Side-chain replacements in a nanobody modelled against a HicA family toxin

The surface considered here consists mainly of β-strands and their adjoining loops, with a small contribution from a helix. It belongs to a type II toxin-antitoxin system HicA family toxin from Cyanophyceae, and the binder that covers it is a nanobody (VHH). All structures and binding effects described below come from computation, and none has been measured.

Target sequence: MAIELNSNQQKIYDAIWDEPITRKLKFSKVDGLLSSICENRISRKGSPNVAFAHHGESWGMHRPHPDKGLKTPYIQQIRLFLIDSGLKEEIEADD

Starting nanobody: DVQLQASGGGSVQAGGSLRLSCVASQNLDDDWWQGWYRQVPGSQRERVALIWADLTDYAGSVEGRFTISRDNAKNSIYLQMNNLKPEDSAVYYCRAKNLSTYWGQGTQVTVSS

A model of the two together, with the target as the first chain:
Amino acid sequence: MAIELNSNQQKIYDAIWDEPITRKLKFSKVDGLLSSICENRISRKGSPNVAFAHHGESWGMHRPHPDKGLKTPYIQQIRLFLIDSGLKEEIEADD
Amino acid sequence: DVQLQASGGGSVQAGGSLRLSCVASQNLDDDWWQGWYRQVPGSQRERVALIWADLTDYAGSVEGRFTISRDNAKNSIYLQMNNLKPEDSAVYYCRAKNLSTYWGQGTQVTVSS
């Protein structure tokens, strides 16, 4: 089934796929997007780590303080998660 | 290239316990997603339990009965399976993932009534 993003979510999603990879996409923006579209957001009291799960796949990272631009390896990991989880296909599906 | 060896499967009566082990051929730090999946013939592999950093995630059908753990000194993860049910019967596979995905060969778990 397709996932329909609102305009703000679409902007964040598009930024994940920018070429060359952007260094301006903040964790809080990705957190908001993934929280809204993933089956589960995983966190633990007292832990700086947060993860997301969808269709048996997962991705996570250490939550930055202060909120700042994601480094390139994290963007690459997020892209792989979107592909492997099926989220990319669900978001980009034509109905 | 990472190789994974799963072990600890076997036959057990319902209500019993088993402990699965998965040994990696090299050190996998806390940044790897590691876990257990299971498969019944004719079905797709399903997630059972995942571990990454200090976070764990369980399928709803096993939560409260199964516990995943990691021992980095032994390059190993474990799945403690308590209060086993016939529907837990499957081949259990361990998986390790960073940008690439690696699977173990699997270990059979059979739970009889």

Residues are numbered sequentially along each chain, without an antibody numbering scheme. Each round makes replacements in the binder and is compared with the parent sequence, the best design up to that point.

Round 1. L50R places a long, positively charged side chain in CDR2, where the leucine only grazes target S58. Predicted binding is weaker, and the parent sequence is kept. The arginine brushes target A53, G56, E57 and S58 without a firm interaction, while binder K97 loses its salt bridge to E57. The added charge may disturb the existing pairing around that glutamate.

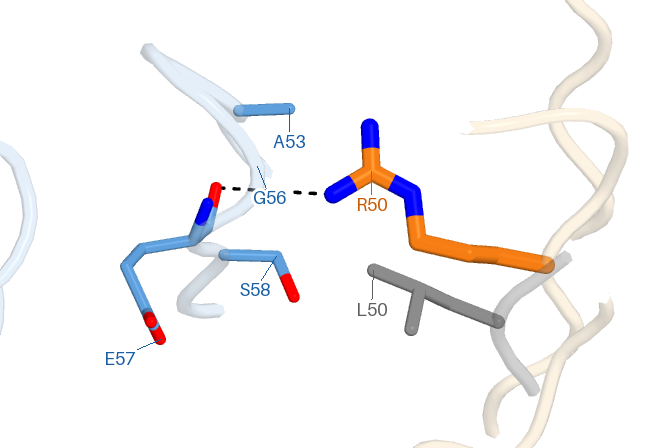
L50R beside target A53, G56, E57 and S58, with the old side chain gray, the new one orange and target residues blue. Only one of the repeated predictions is pictured each time, with dashes for its possible hydrogen bonds; only those that persist from model to model count as bonds in the text.

Round 2. R95I replaces the CDR3 arginine that forms a salt bridge with target E57. The variant underperforms by a wide margin in silico and is discarded. Isoleucine makes no lasting contact, and binder K97 also loses its bridge to target D84. A short hydrocarbon cannot complement a carboxylate, and the arginine may additionally help to position the neighbouring lysine.

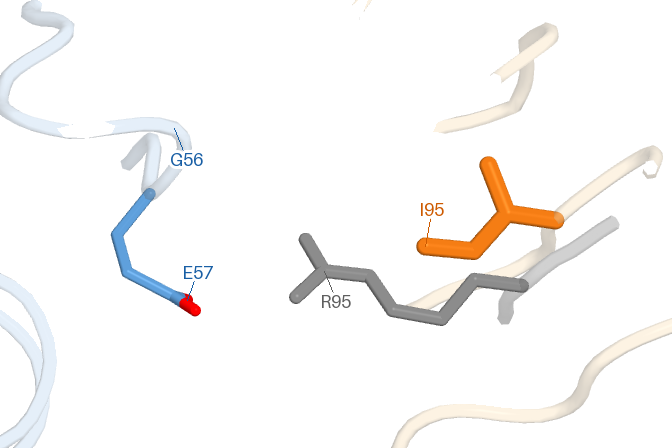
R95I shown with target G56 and E57.

Round 3. T56V exchanges a hydroxyl for a methyl group at a CDR2 position in marginal contact with target I42. The replacement is predicted to be tolerated, but offers no gain and is not adopted. Valine touches I42 just as lightly, suggesting that the hydroxyl contributes little.

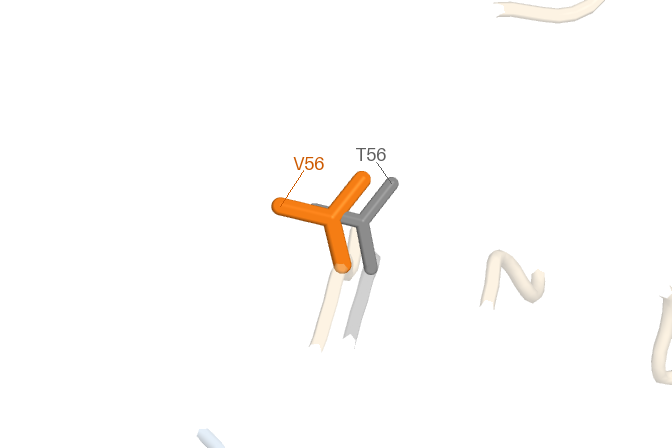
T56V, with no target residue near enough to be drawn.

Round 4. W52Y and D54Y are made together in CDR2. The tryptophan lies against target N49, A51, G60 and M61, and the aspartate hydrogen-bonds to target S47 and N49, with a backbone hydrogen bond to R44. The pair is predicted to be severely damaging and is dropped. The complex can no longer be modelled reliably. A smaller ring at 52 or a bulky one in the polar site at 54 could each be responsible.

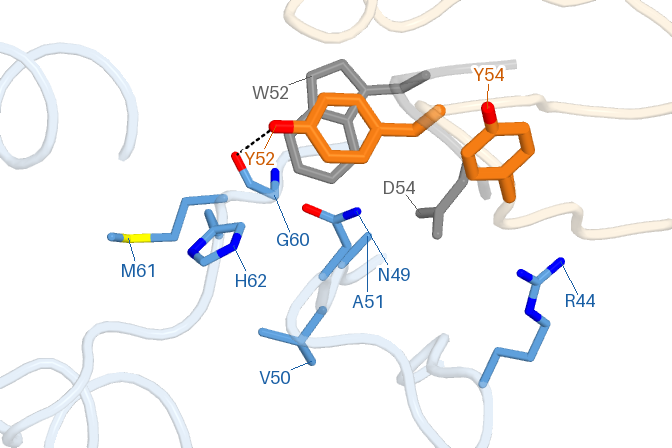
W52Y and D54Y with target R44, N49, V50, A51 and G60 to H62.

Round 5. D54E lengthens the aspartate that bonds to target R44, S47 and N49, while K97M removes the CDR3 charge that pairs with target E57 and D84. By the model, this variant is far less likely to bind, so the parent sequence stands. No dependable binding orientation emerges. Methionine cannot form salt bridges and glutamate may overreach the site, but their effects cannot be separated.

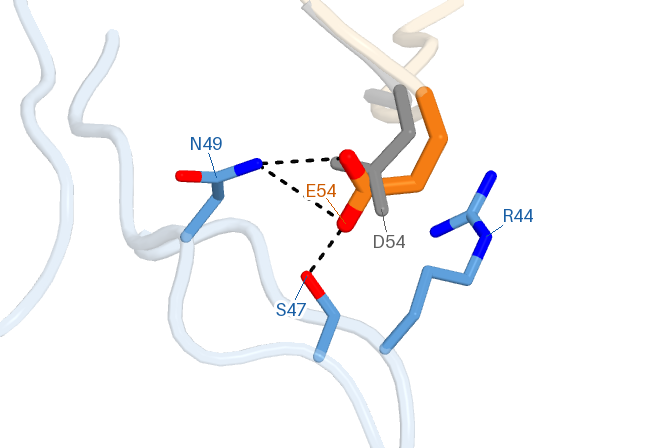
D54E beside target R44, S47 and N49.

Round 6. L50H returns to the leucine at the edge of target S58. Predicted binding is essentially unchanged, and leucine is retained. Histidine hydrogen-bonds to S58, and binder L55 gains contact with target A51. A new hydrogen bond need not bring a net benefit, perhaps because it displaces an equivalent bond to water.

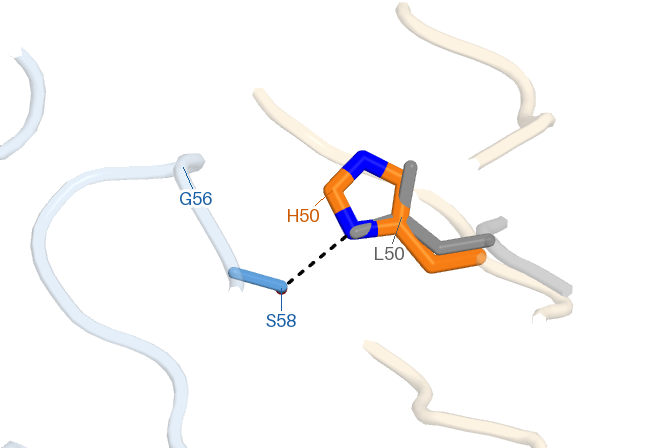
L50H near target G56 and S58.

Round 7. D29S and W33F both alter CDR1. The aspartate has no persistent target contact, whereas the tryptophan rests against target A51, S58 and W59. The variant outperforms the parent sequence in silico, and both replacements are carried forward. S29 stays off the target, F33 keeps S58 and W59 but gives up A51, and binder framework residue R47 gains a hydrogen bond to S58. The smaller ring may let the surfaces settle differently, although neither replacement can be credited alone.

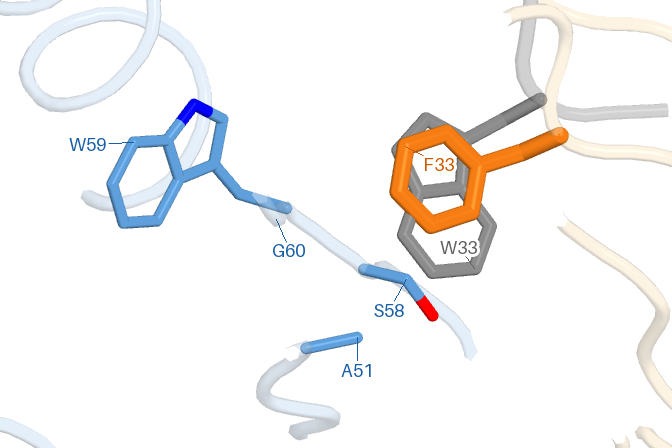
W33F with target A51, S58, W59 and G60.

Round 8. L55E and D57F change adjacent parts of the CDR2 contact. In the current parent sequence, the leucine nestles among target I42, S43, R44, N49 and V50, while the aspartate touches I42 and hydrogen-bonds to target N40. Predicted binding is much weaker, and neither replacement is kept. The model cannot place the binder with confidence. Burying a charge at 55 and removing a hydrogen-bonding group at 57 are both plausible causes.

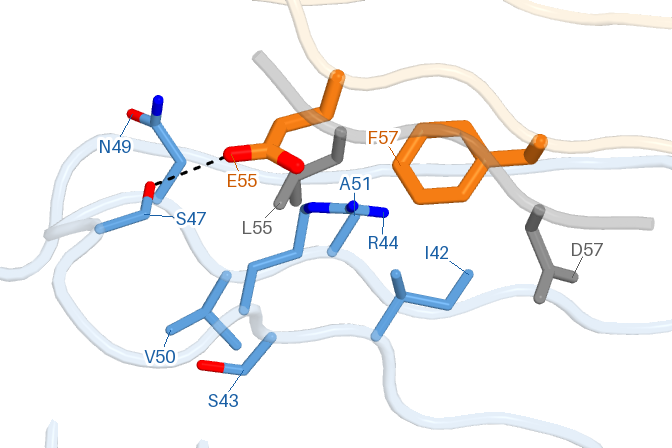
L55E and D57F with target I42 to R44, S47 and N49 to A51.

Round 9. L55D alone puts a carboxylate in place of the leucine lying between target I42 and V50. It is predicted to be highly damaging and is rejected. Again no reliable complex results, this time from a single change. The site probably needs nonpolar bulk, which an acid cannot supply even with target R44 nearby.

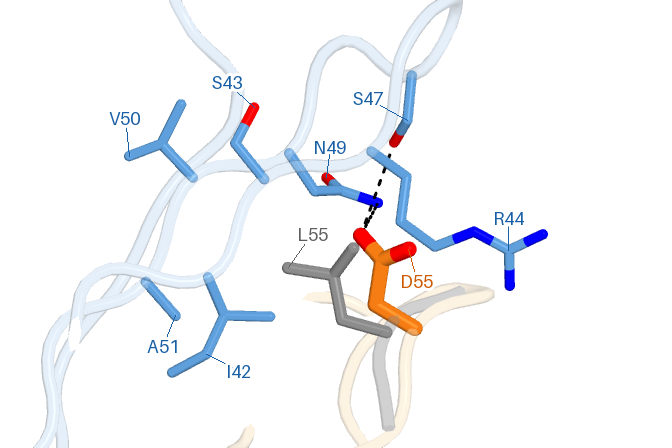
L55D with target I42 to R44, S47 and N49 to A51.

Round 10. D54T replaces an aspartate that, in this parent sequence, lies against target R44 and forms a salt bridge with it, besides hydrogen-bonding to R44, S47 and N49. The variant underperforms heavily in silico and is set aside. Threonine only skims these residues, and the bond from binder R47 to target S58 disappears. Extra contacts from binder F33 to target A51 and binder W52 to target V50 do not compensate, suggesting that the carboxylate anchors this loop.

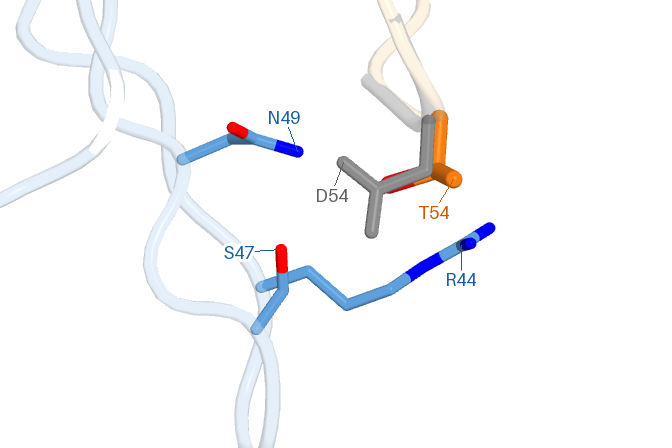
D54T beside target R44, S47 and N49.

Round 11. L50V shortens the leucine, which now lightly touches target I42 as well as S58. The model finds the variant about as likely to bind, and the parent sequence remains. Valine keeps a faint contact with S58, while binder R47 loses its hydrogen bond to that serine. Position 50 thus appears peripheral, accepting valine or histidine though not the long, charged arginine.

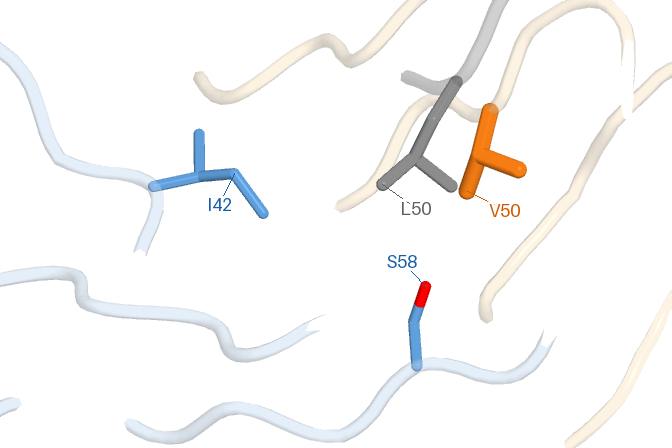
L50V with target I42 and S58.

Round 12. Q34L alters a CDR1 residue with no stable target contact, and W52R replaces the ring spanning target N49, A51, G60 and M61. The combination is predicted to be very damaging and is not retained. L34 makes no lasting contact, and R52 keeps only M61. Binder F33 and L55 pick up target A51, and F33 also G60, but the bond from binder R47 to target S58 is lost. Losing the broad ring is the likelier cause, though an effect of Q34L cannot be excluded.

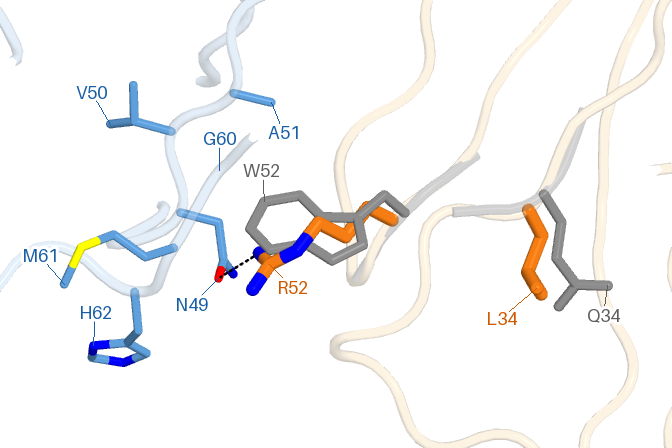
The W52R and Q34L variant with target N49 to A51 and G60 to H62.

Round 13. A53N adds an amide in CDR2, where the alanine makes only glancing contact with target N49. The replacement is predicted to be advantageous and enters the parent sequence. Asparagine touches N49 no more firmly, while binder R95 gains a hydrogen bond to the backbone of target G56. The local contacts do not explain the gain, which may reflect a change in loop conformation.

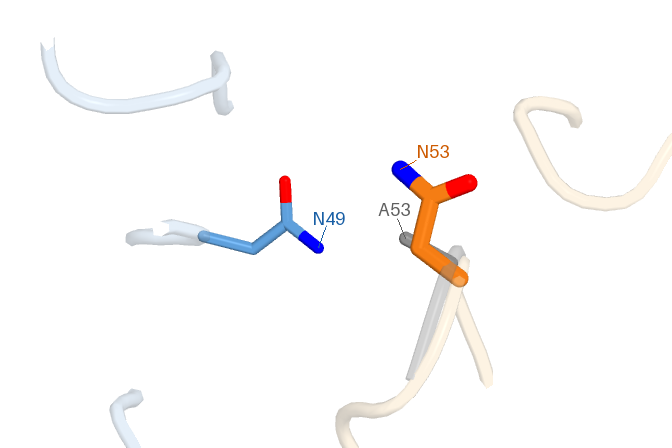
A53N next to target N49.

Round 14. L99Y introduces an aromatic ring at a CDR3 position that has no consistent target contact. In silico the variant performs on a par with the parent sequence, so it is not taken up. Tyrosine lies against target Q77 and hydrogen-bonds to it, but extending the rim of the interface here seems to add little.

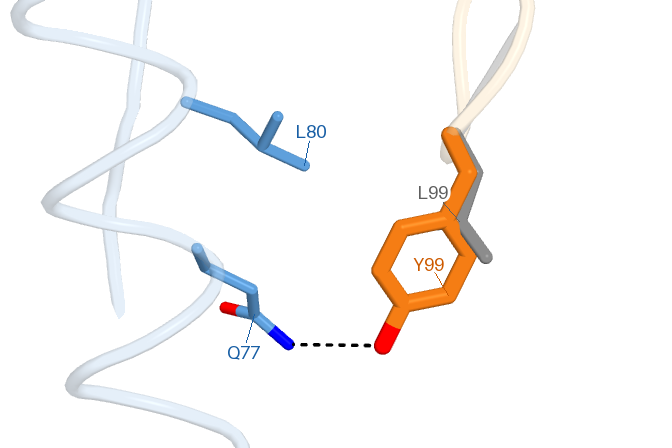
L99Y with target Q77 and L80.

Round 15. D54Q neutralises the aspartate engaged with target R44, S47 and N49. R95K accompanies it, shortening the arginine that bonds to target E57 and the G56 backbone. Predicted binding is far weaker, and both are discarded. Q54 retains only the backbone hydrogen bond to R44, and K95 keeps the G56 bond but loses the salt bridge despite its positive charge. Binder R47 also releases target S58, and added packing by binder F33, W52 and N53 does not make up the deficit. Either lost charge pair could account for the result.

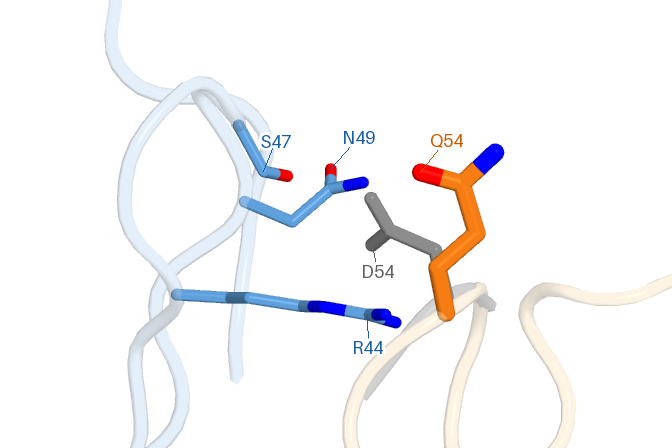
D54Q beside target R44, S47 and N49.

Round 16. L55T substitutes a small polar residue for the leucine contacting target I42, S43, R44, N49 and V50. By the model the variant is much less likely to bind, and leucine stays. Threonine holds only R44, and binder R47 loses target S58, although binder F33 and W52 gain some packing. Since threonine is uncharged, missing nonpolar bulk probably matters here, as it may also for the acidic replacements.

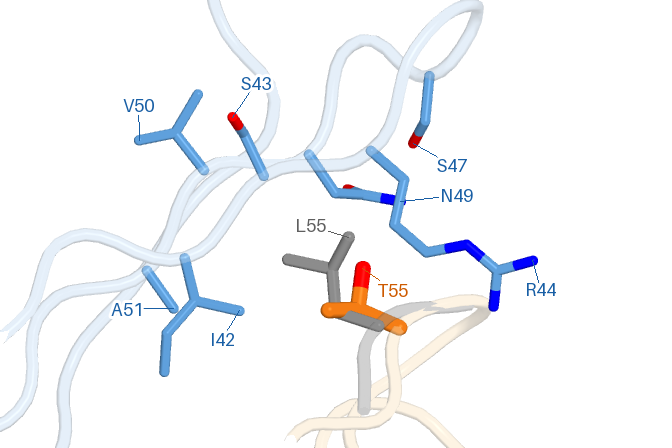
L55T with target I42 to R44, S47 and N49 to A51.

Round 17. W52N, made alone, exchanges the ring covering target N49, A51, G60 and M61 for a small amide. It underperforms greatly in silico and is rejected. Asparagine has no sustained contact, and binder R47, L55 and R95 lose interactions with target S58, R44 and G56, respectively. Neighbouring residues gain some contact with target N49 and A51, but apparently cannot replace the large, flat surface of tryptophan.

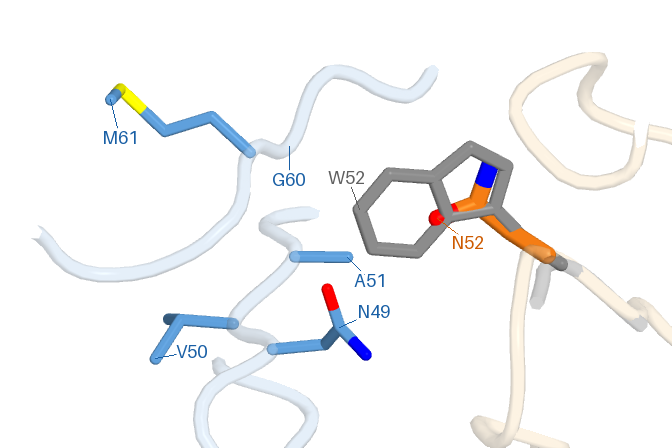
W52N with target N49 to A51, G60 and M61.

Round 18. F33I replaces the CDR1 ring resting on target S58 and W59 with a branched aliphatic group. Predicted binding falls sharply, and phenylalanine is kept. Isoleucine hardly reaches either residue. Hydrogen bonds from binder R47, D57 and R95 to target S58, N40 and G56 vanish, despite new packing by binder R47 and L55. Hydrophobicity alone seems insufficient where a ring's shape and reach are needed.

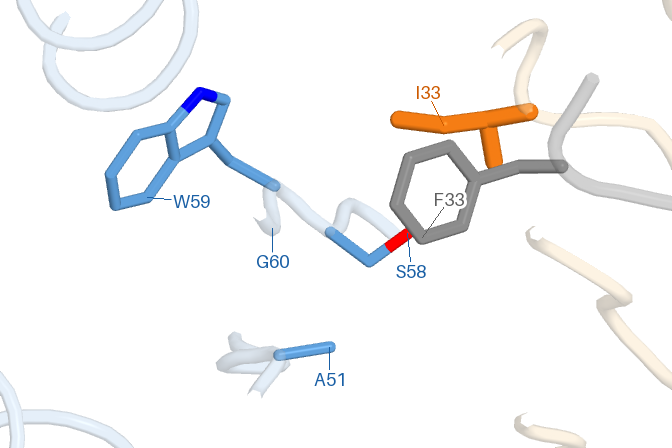
F33I with target A51, S58, W59 and G60.

Round 19. F33Y adds a hydroxyl to the same ring against target S58 and W59. The variant outperforms the parent sequence in silico and is adopted. Tyrosine preserves both contacts and hydrogen-bonds to the backbone of target G60. Binder R47 now lies against target G56, while binder R95 gives up its bond there. The benefit probably comes from adding a polar anchor without sacrificing aromatic packing.

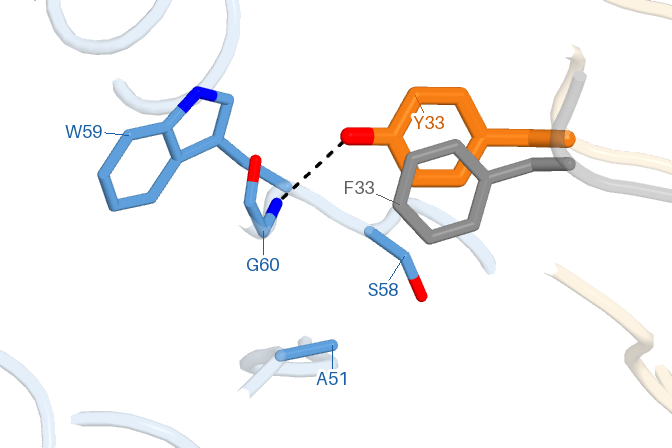
F33Y with target A51, S58, W59 and G60.

The best design overall carries D29S, W33Y and A53N relative to the start. Its interface is modelled with confidence, and its predicted binding is much stronger than that of the starting nanobody.

Final nanobody: DVQLQASGGGSVQAGGSLRLSCVASQNLSDDWYQGWYRQVPGSQRERVALIWNDLTDYAGSVEGRFTISRDNAKNSIYLQMNNLKPEDSAVYYCRAKNLSTYWGQGTQVTVSS

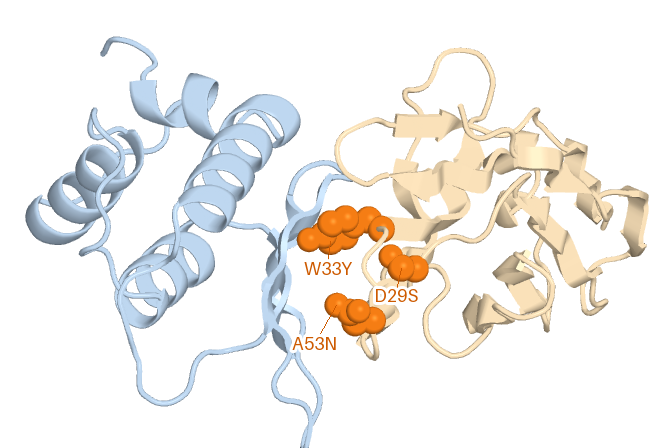
The final complex, with the target pale blue, the binder pale orange and side chains that differ from the start as orange spheres.

For this target, the predictions favor a CDR2 with tryptophan at 52 over target N49, A51, G60 and M61, aspartate at 54 engaging target R44, S47 and N49, and leucine at 55 against target I42 and V50. They favor an aromatic ring at binder position 33 beside target S58 and W59, preferably tyrosine, which also bonds to the G60 backbone. The acidic target residues E57 and D84 are met by binder R95 and K97, although K97 is never varied alone. Binder Y37 and R47 at target G56 and S58, and binder D57 at target N40 and I42, complete the modelled interface without being tested individually. Asparagine is preferred to alanine at binder position 53, while 50, 56 and 99 allow some variation without gain. The predictions argue against arginine at 50, isoleucine at 33 or 95, shrinking the ring at 52, replacing the aspartate at 54, and small polar or acidic side chains at 55.